# Editing a minibinder against a phage integrase SAM-like domain-containing protein

The target was a bacterial phage integrase SAM-like domain-containing protein, and the sequence used may represent just one of its domains. The binding site was largely helical, with hydrophobic side chains set among charged and polar ones.

Target sequence: MENFLFEEFSRRYKITGASSSVKQIYRLINHFLEFVTHKYPYVKKIEMINQDHRNAFYRYLKKKGQQGKISKSYIKDYLYAANKLFKEIGKPELCYDVSKILKSFESIKTIDVTLEEFNNIKTCRRKYGKVIVP

Starting binder sequence: HIDFLISSFEKMYEEVYDIVSDAIDFDVLNSNIPSKEVKKEHKRRKKRSDNAIKGLNAFKNYVIPLMLQ

The predicted pose of the binder on its target:
Amino acid sequence: MENFLFEEFSRRYKITGASSSVKQIYRLINHFLEFVTHKYPYVKKIEMINQDHRNAFYRYLKKKGQQGKISKSYIKDYLYAANKLFKEIGKPELCYDVSKILKSFESIKTIDVTLEEFNNIKTCRRKYGKVIVP
Amino acid sequence: HIDFLISSFEKMYEEVYDIVSDAIDFDVLNSNIPSKEVKKEHKRRKKRSDNAIKGLNAFKNYVIPLMLQ
């Protein structure tokens, strides 16, 4: 299925900058609009993009990042490209706070360290019957 | 029995992870909404998240010494 939202965006709006950067930005915007077209088939015009679509895309990227399917750096690139889209269509209020999102990934790591500490002791207990503490 | 405590910690970890993740997602997704109700809900979720982390660490600190015996 053609990405009719991307065709509309490309026709009506122009992203300027270095040629290689612009190509990447358009590719990532195409992926966002393809996501919206697929998940929200009632969205027929660029102006219908709203908070729900914006939030759904964040959840989609977060899930893919947790599955190891995309890097955190690539998630950053997606969010910045979406922000350019939101600004171009006159909806800057939809822009992601990218630095806050990236910092939030580090907050989860604190809990992961707690589990890792517990699992290390559990593994040592299983191997030796008791842990030899350094 | 220590195997029961280990299993209980693992279940508690999963519950705490969900609480923390939900609080973070709420903040990240709604930080662009200028609303007193959103700010109040964020503070409530943050408090619940902080308390859940404290509980997990307290339980870990209870179980780990028993694992070392």
């Amino acid at each position: 299925m053609e990405n009719f939202l991307f065709e509309e965006f490309s026709r009506r709006y122009k992203i300027t900058g270095a040629s290689s950067s612009v190509k990447q930005i358009y590719r990532l915007i195409n992926h966002f609009l393809e996501f919206v077209t697929h998940k929200y088939p009632y969205v027929k015009k660029i102006e219908m993009i709203n908070q729900d679509h914006r939030n759904a895309f964040y959840r989609y990227l977060k899930k893919k990042g947790q599955q190891g399917k995309i890097s955190k750096s690539y998630i950053k690139d997606y969010l910045y490209a979406a922000n350019k889209l939101f600004k171009e269509i006159g909806k800057p209020e939809l822009c992601y706070d990218v630095s806050k999102i990236l910092k939030s990934f580090e907050s989860i790591k604190t809990i992961d360290v707690t589990l890792e500490e517990f699992n290390n002791i559990k593994t040592c207990r299983r191997k030796y019957g008791k842990v030899i503490v350094p | 029995h220590i195997d029961f405590l280990i299993s209980s910690f693992e279940k508690m970890y999963e519950e705490v992870y969900d609480i923390v993740s939900d609080a973070i997602d709420f903040d990240v997704l709604n930080s662009n909404i200028p609303s007193k109700e959103v700010k109040k809900e964020h503070k409530r979720r943050k408090k619940r998240s902080d308390n859940a982390i404290k509980g997990l660490n307290a339980f870990k600190n209870y179980v780990i010494p028993l694992m070392l015996q």

All structures and binding effects described here were computed rather than measured.

The binder had 69 residues, with two helices joined by a loop. Helix 1 ran from target Phe118 and Lys122, past Ile111 and Ile108, to Tyr58 and Ile101. The loop met target Gln51 and Glu93, and helix 2 returned alongside target Thr114 and Ile121. Each candidate was made by editing the running best, initially the starting binder, and was compared with it.

1. Ile24Leu changed a helix 1 residue that rested against target Ser104 and Ile108. The candidate was a better predicted binder and became the running best. Leucine kept both contacts and added target Ser107, suggesting that a side chain branching farther from the backbone fitted this surface better.

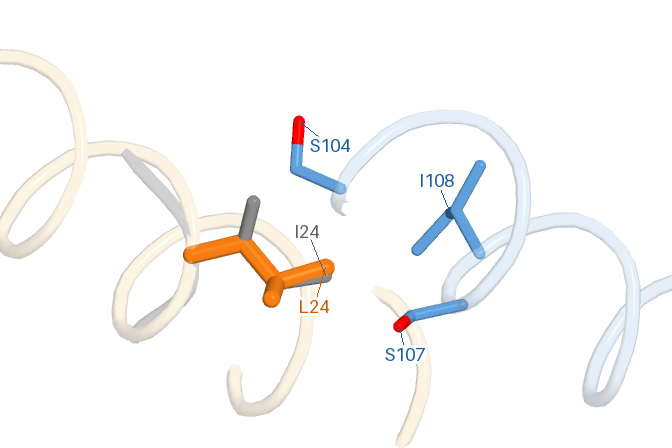
Ile24Leu is shown with the old side chain in gray, the new one in orange, and target Ser104, Ser107 and Ile108 in blue. Dashes in these pictures mark polar contacts in a single prediction; the text counts only contacts that most of the models share.

2. Phe9Ile + Asn32Gln altered a helix 1 contact with target Phe118 and a loop residue hydrogen-bonded to target Gln51 and the Glu93 backbone. Predicted binding was weaker. Ile9 still met Phe118, but binder Val63 and Met67 lost touch with that ring, and the longer Gln32 made neither hydrogen bond. Either disturbance could have been responsible.

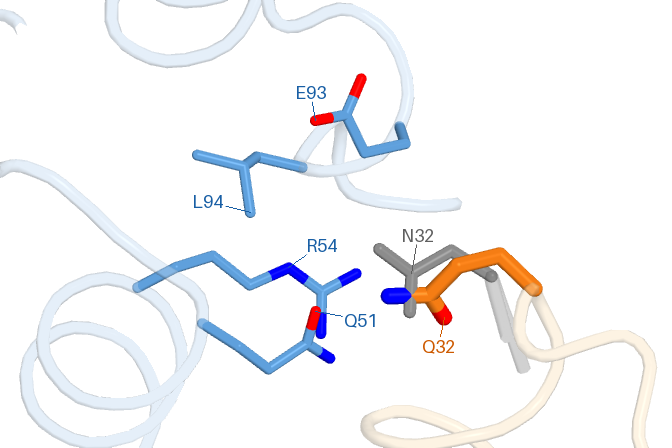
Asn32Gln is shown with target Gln51, Arg54, Glu93 and Leu94.

3. Glu10Gln + Val28Gln + Ile64Arg involved both helices. Glu10 had formed a salt bridge with target Lys122, Val28 had nestled among target Tyr58, Lys100 and Ile101, and Ile64 had touched target Ile121. The candidate scored far below the running best, and the binder could not be placed reliably. Removing a charge pair while making two hydrophobic contacts polar was a plausible cause.

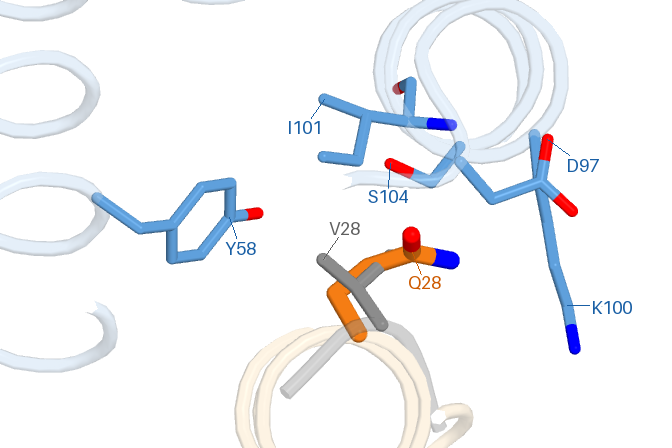
Val28Gln is shown with target Tyr58, Asp97, Lys100, Ile101 and Ser104.

4. Gly55Ser added a small side chain at a helix 2 position with no lasting target contact. Predicted binding was essentially unchanged, and the edit was not kept. Serine found no partner either, and the loss of packing between binder Lys60 and target Thr114 apparently mattered little.

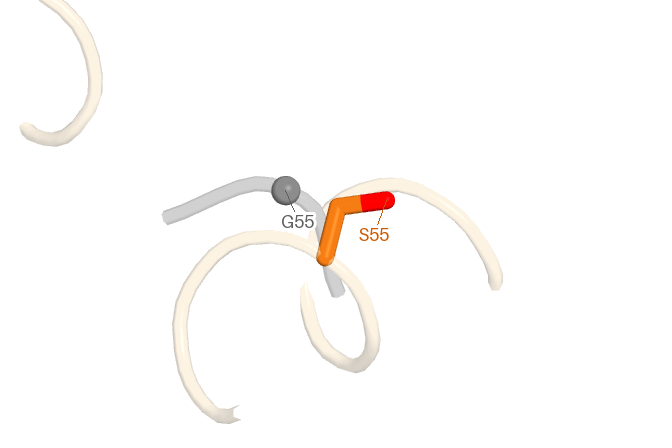
Gly55Ser is shown with no target residue near enough to draw.

5. Leu24Glu + Asp25Glu + Val63Ile changed the leucine lying on target Ser104, Ser107 and Ile108, and a helix 2 contact with target Phe118. It also lengthened Asp25, which had a hydrogen bond to target Tyr58 and a salt bridge to Lys62. This was a far poorer predicted binder. Glu24 touched only Ser107, Ile63 merely grazed Phe118, and Glu25 paired with target Arg59 and Lys62 but lost the Tyr58 hydrogen bond. The extra salt bridge apparently could not make up for the lost packing and polar geometry.

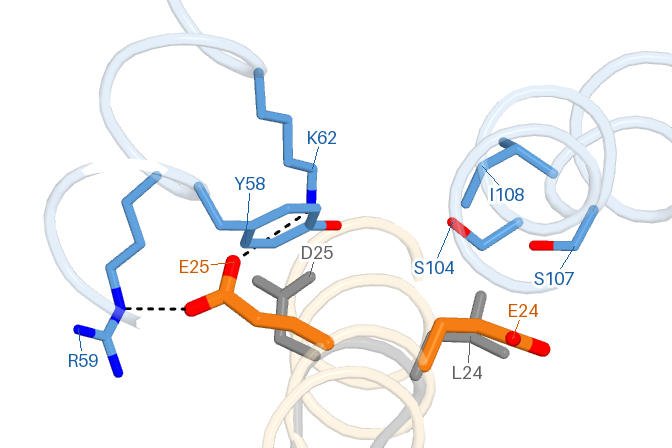
Asp25Glu and Leu24Glu are shown with target Tyr58, Arg59, Lys62, Ser104, Ser107 and Ile108.

6. Leu29Phe + Ser31Asp lay where helix 1 entered the loop. Leu29 had leaned on target Asn55, Tyr58 and Arg59, with backbone hydrogen bonds to Gln51 and Arg54, while Ser31 had touched target Lys100. The pair was predicted to weaken binding. Asp31 gained a salt bridge to Arg54, whose backbone partner switched from binder position 29 to Val28. Binder Val20, Leu24 and Val28 each lost some packing, so the helix may have sat less snugly.

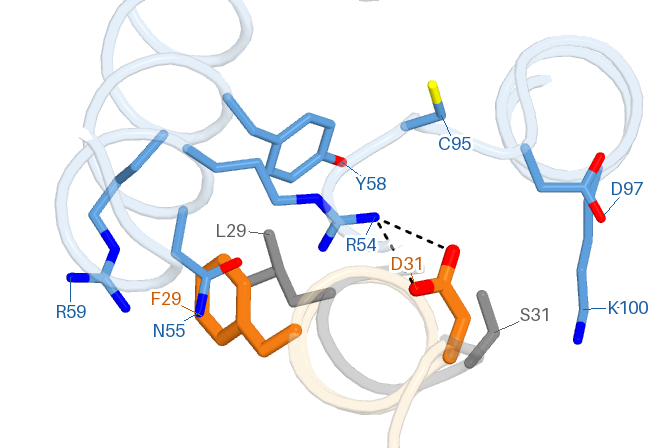
Leu29Phe and Ser31Asp are shown with target residues including Arg54, Asn55, Tyr58, Arg59 and Lys100.

7. Leu24Ser + Met67Glu replaced the leucine beside target Ser104, Ser107 and Ile108, and a helix 2 methionine spanning target Phe118, Ile121, Lys122 and Arg125. Predicted binding was much weaker. Ser24 made a hydrogen bond to Ser104, and Glu67 a salt bridge to Arg125. Such polar bonds compete with water, and they probably repaid little of the lost hydrophobic burial.

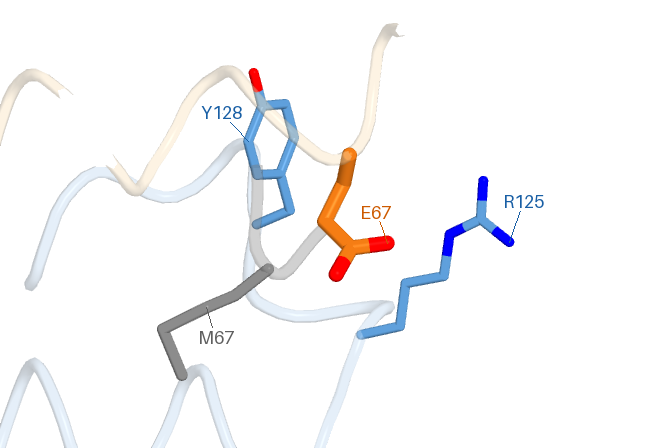
Met67Glu is shown with target Arg125 and Tyr128, with the old binder laid onto the new pose.

8. Lys60Arg + Ile64Thr edited helix 2, where Lys60 had touched target Thr114 and paired with Glu117, and Ile64 had met target Ile121. The candidate scored about level with the running best and was set aside. Arg60 kept the Thr114 contact without the salt bridge, and Thr64 only brushed target Phe118 and Ile121. These interactions seemed to contribute little.

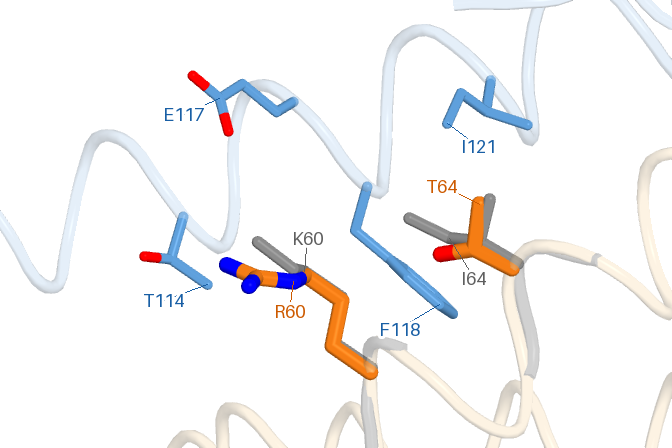
Lys60Arg and Ile64Thr are shown with target Thr114, Glu117, Phe118 and Ile121.

9. Asp27Gln + Val28Leu + Asn32His clustered around the end of helix 1. Asp27 had paired with target Lys100, Val28 had sat against target Tyr58, Lys100 and Ile101, and Asn32 had bonded to target Gln51 and Glu93. The edits were predicted to weaken binding greatly. No dependable bound arrangement emerged, so contacts could not show which edit did the damage.

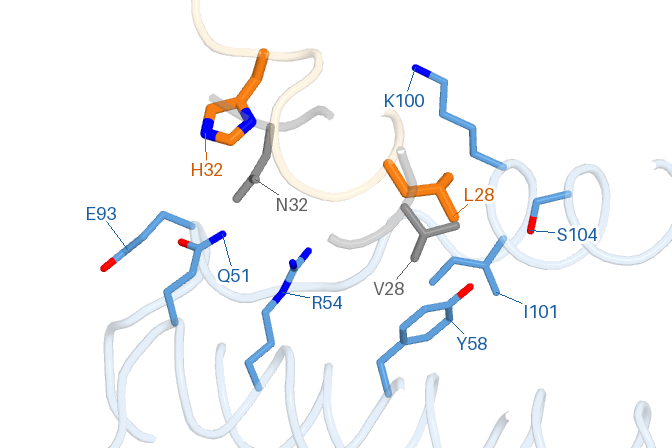
Val28Leu and Asn32His are shown with target residues including Gln51, Tyr58, Glu93 and Ile101.

10. Tyr17Met + Val20Met + Asp27Tyr changed helix 1, where Tyr17 had touched target Ile108, Val20 had touched target Ile108 and Ile111, and Asp27 had paired with target Lys100. The result was a poorer predicted binder. Both methionines reached additional target residues, but Tyr27 lay against Lys100 without a salt bridge, and binder Leu24 lost target Ser107. The missing charge, or the cost of ordering flexible methionines, may have outweighed the gains.

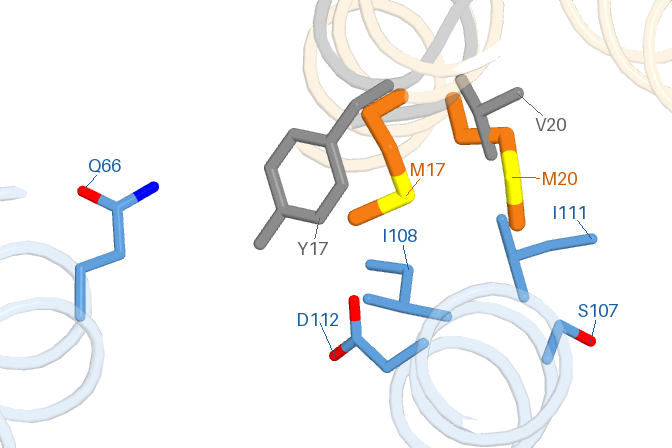
Tyr17Met and Val20Met are shown with target Gln66, Ser107, Ile108, Ile111 and Asp112.

11. Asn57Thr changed a helix 2 residue that only skimmed target Thr114. Predicted binding stayed about the same, and the edit was dropped. Threonine made no persistent contact, but there had probably been little to lose.

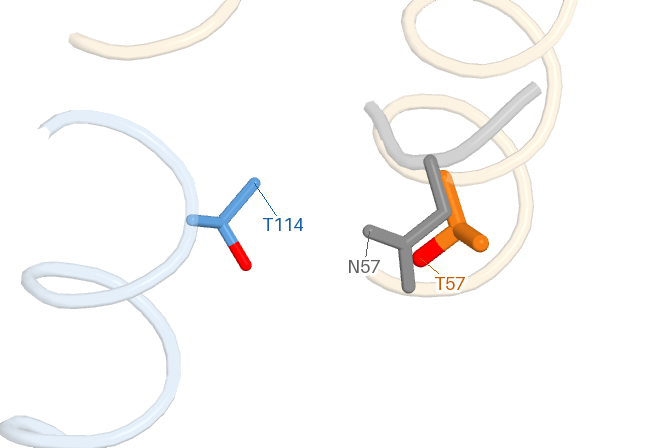
Asn57Thr is shown with target Thr114.

12. Ile2Leu swapped isomers at the start of helix 1, against target Arg125. The candidate scored on a par with the running best, which stayed in place. Leucine made the same contact, suggesting that either shape served there.

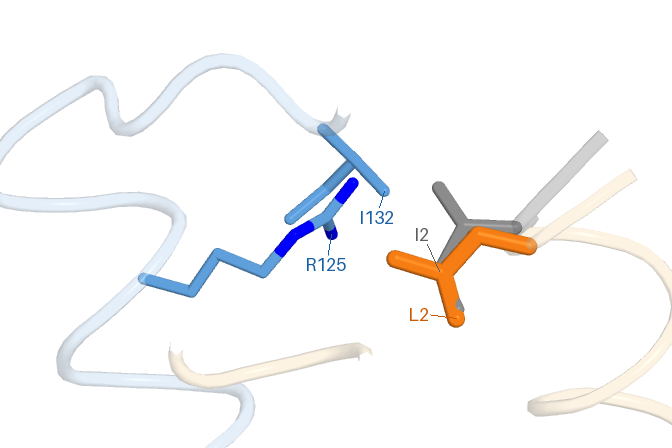
Ile2Leu is shown with target Arg125 and Ile132.

13. Asp25Asn + Val28Pro replaced the aspartate bonded to target Tyr58 and Lys62, and the valine beside target Tyr58, Lys100 and Ile101. Predicted binding was far weaker, and the binder's placement was uncertain. Asparagine cannot form a salt bridge, and proline lacks the backbone NH used in helical hydrogen bonding, so either could have undermined this end of helix 1.

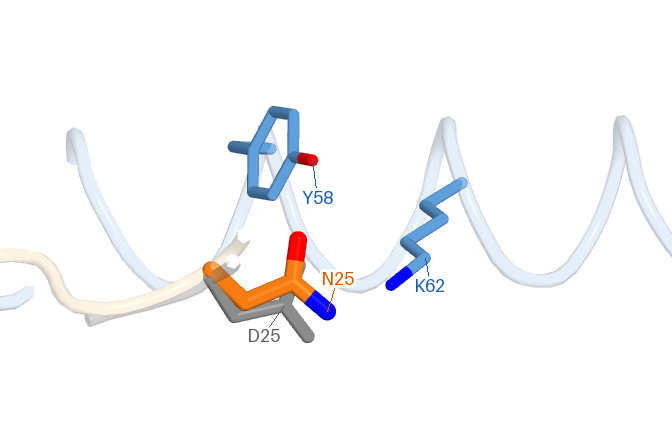
Asp25Asn is shown with target Tyr58 and Lys62, with the candidate laid onto the earlier design's pose.

14. Leu56Tyr + Pro65Lys edited helix 2, where Leu56 had touched target Thr114 and Pro65 had no regular partner. The candidate scored above the running best and replaced it. Tyr56 lay against target Ile111 and Thr114 and hydrogen-bonded to the backbone of Ile111 and Leu115. Binder Phe9, Tyr13 and Val16 gained packing, while Ile2 and Met67 lost some. Lys65 stayed clear of the target, but removing a proline may have steadied the helix, so either edit could have helped.

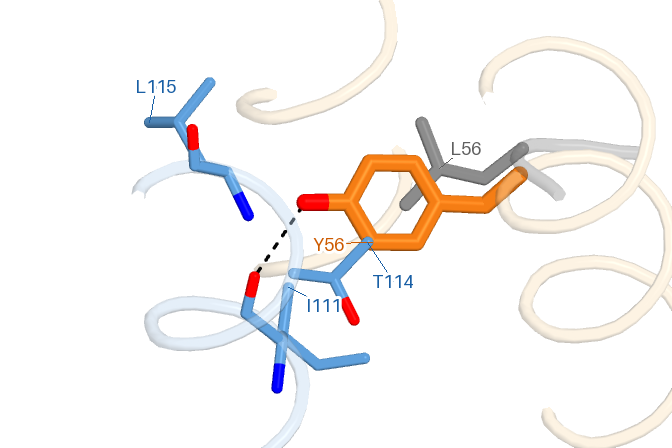
Leu56Tyr is shown with target Ile111, Thr114 and Leu115.

15. Leu24Ile restored the original residue where leucine now touched target Ser104 and Ser107. It was predicted to weaken binding. Isoleucine exchanged Ser107 for target Ile108, and binder Phe9 lost its contact with target Leu115. As in the first candidate, leucine seemed the better fit when nothing else changed.

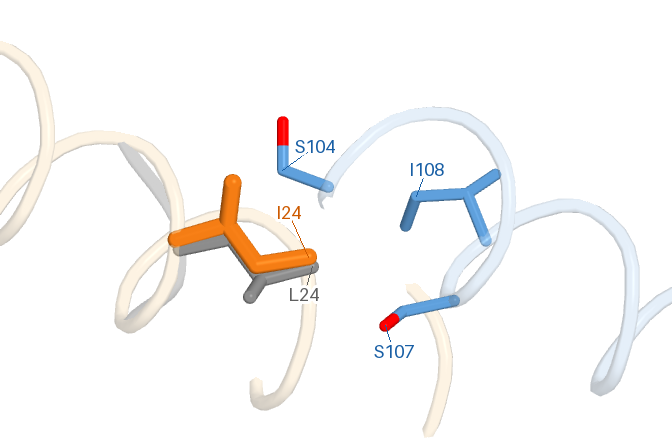
Leu24Ile is shown with target Ser104, Ser107 and Ile108.

16. Leu24Ile + Asn51Leu + Asn61Asp combined that same swap beside target Ser104 and Ser107 with edits to two helix 2 residues that made no lasting contact. The candidate scored below the running best. Ile24 again met target Ser104 and Ile108, and binder Tyr17 lost target Ile111. Leu51 and Asp61 remained off the interface and apparently did not offset the loss of leucine at position 24.

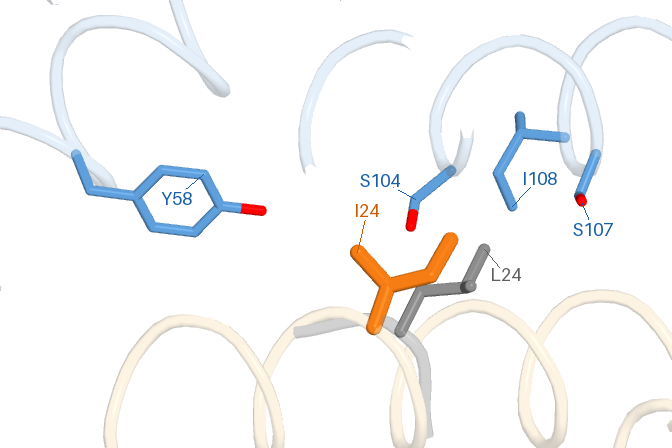
Leu24Ile is shown with target Tyr58, Ser104, Ser107 and Ile108.

17. Leu24Ile + Phe26Tyr + Asn57Ile also replaced the leucine on target Ser104 and Ser107. Phe26 in helix 1 had no stable partner, and Asn57 had just grazed target Thr114. Predicted binding was stronger, and all three edits entered the running best. Ile24 met target Ser104 and Ile108, Tyr26 stayed off the interface, and Ile57 only brushed target Thr110 and Thr114. Backbone hydrogen bonds shifted, linking binder Val28 to target Arg54 and binder Leu29 to target Asn55. Since Leu24Ile alone had been unfavorable, one or both companion edits presumably helped, though their own contacts did not explain how.

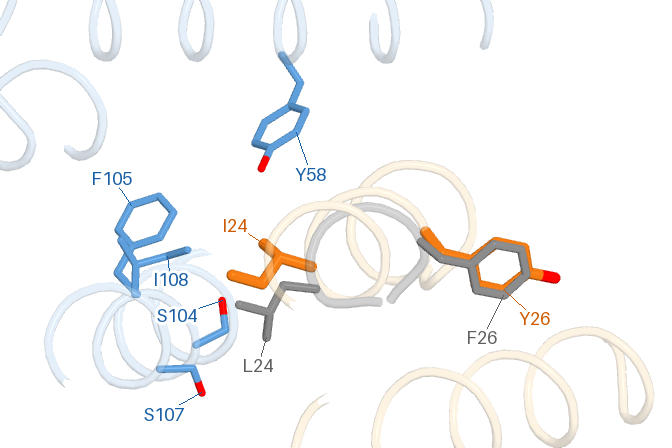
Leu24Ile and Phe26Tyr are shown with target Tyr58, Ser104, Phe105, Ser107 and Ile108.

18. Ser21Pro + Asp25Gly changed two helix 1 partners of target Lys62, the aspartate also being hydrogen-bonded to target Tyr58. The candidate was a much poorer predicted binder. Neither new residue engaged the target, and binder Tyr17 lost a hydrogen bond to target Gln66. Proline and glycine both tend to destabilize helices, which probably compounded the loss of this polar network.

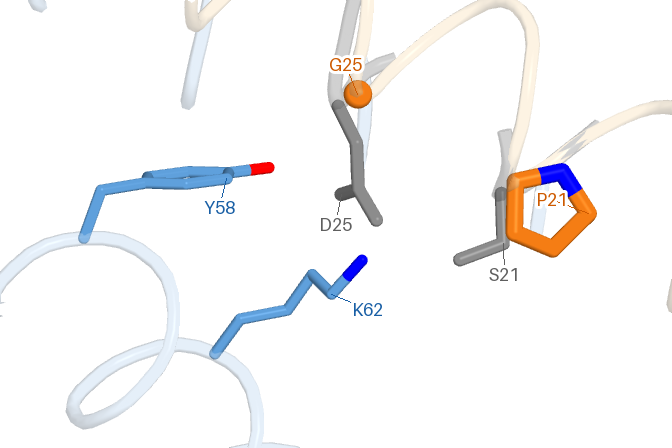
Asp25Gly and Ser21Pro are shown with target Tyr58 and Lys62.

19. Val28Leu enlarged the residue that sat against target Tyr58 and Ile101 and bonded through its backbone to target Arg54. This single edit was predicted to weaken binding sharply. Leucine kept the same partners, so lost contacts did not explain the result. The space may have suited only a compact side chain.

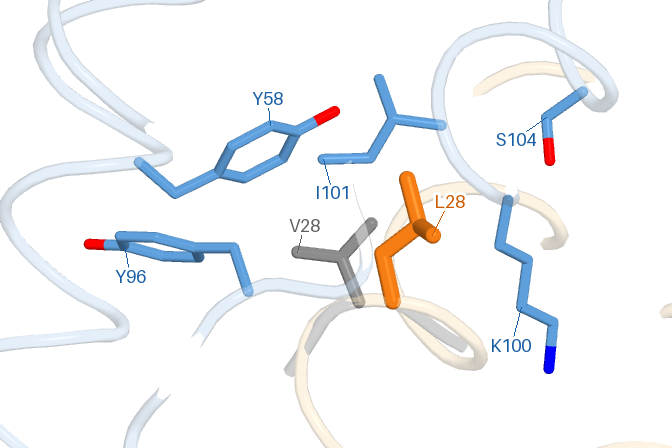
Val28Leu is shown with target Tyr58, Tyr96, Lys100, Ile101 and Ser104.

The overall best was candidate 17, a far better predicted binder than the start, with a confidently modelled interface. It carried Phe26Tyr + Leu56Tyr + Asn57Ile + Pro65Lys, position 24 having returned to isoleucine.

Final binder sequence: HIDFLISSFEKMYEEVYDIVSDAIDYDVLNSNIPSKEVKKEHKRRKKRSDNAIKGYIAFKNYVIKLMLQ

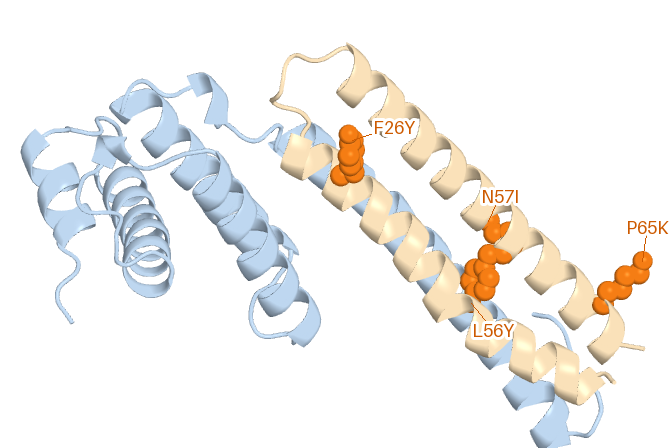
The final complex is shown with the target in pale blue, the binder in pale orange, and side chains that differ from the start as orange spheres.

The predictions favored a closely fitted end to helix 1. They called for a compact valine at binder position 28, against target Tyr58 and Ile101, where even leucine was costly. They also favored binder Asp25 between target Tyr58 and Lys62, supported by binder Ser21, Asp27 and Asn32, although these polar residues were only edited alongside others.

Along the rest of the site, the favored binder covered the target's stretch from Ser104 to Phe118 with aliphatic and aromatic side chains: leucine or isoleucine at position 24, together with Phe9, Tyr13, Tyr17, Val20 and Met67. Tyr56 with Lys65, and Tyr26 with Ile57, were favored as combinations, while the edits tried at binder positions 2 and 55, and at 60 and 64 together, made little difference. The predictions argued against enlarging Val28, disturbing Asp25, making positions 24 and 67 polar, or putting proline or glycine into the binding face of helix 1.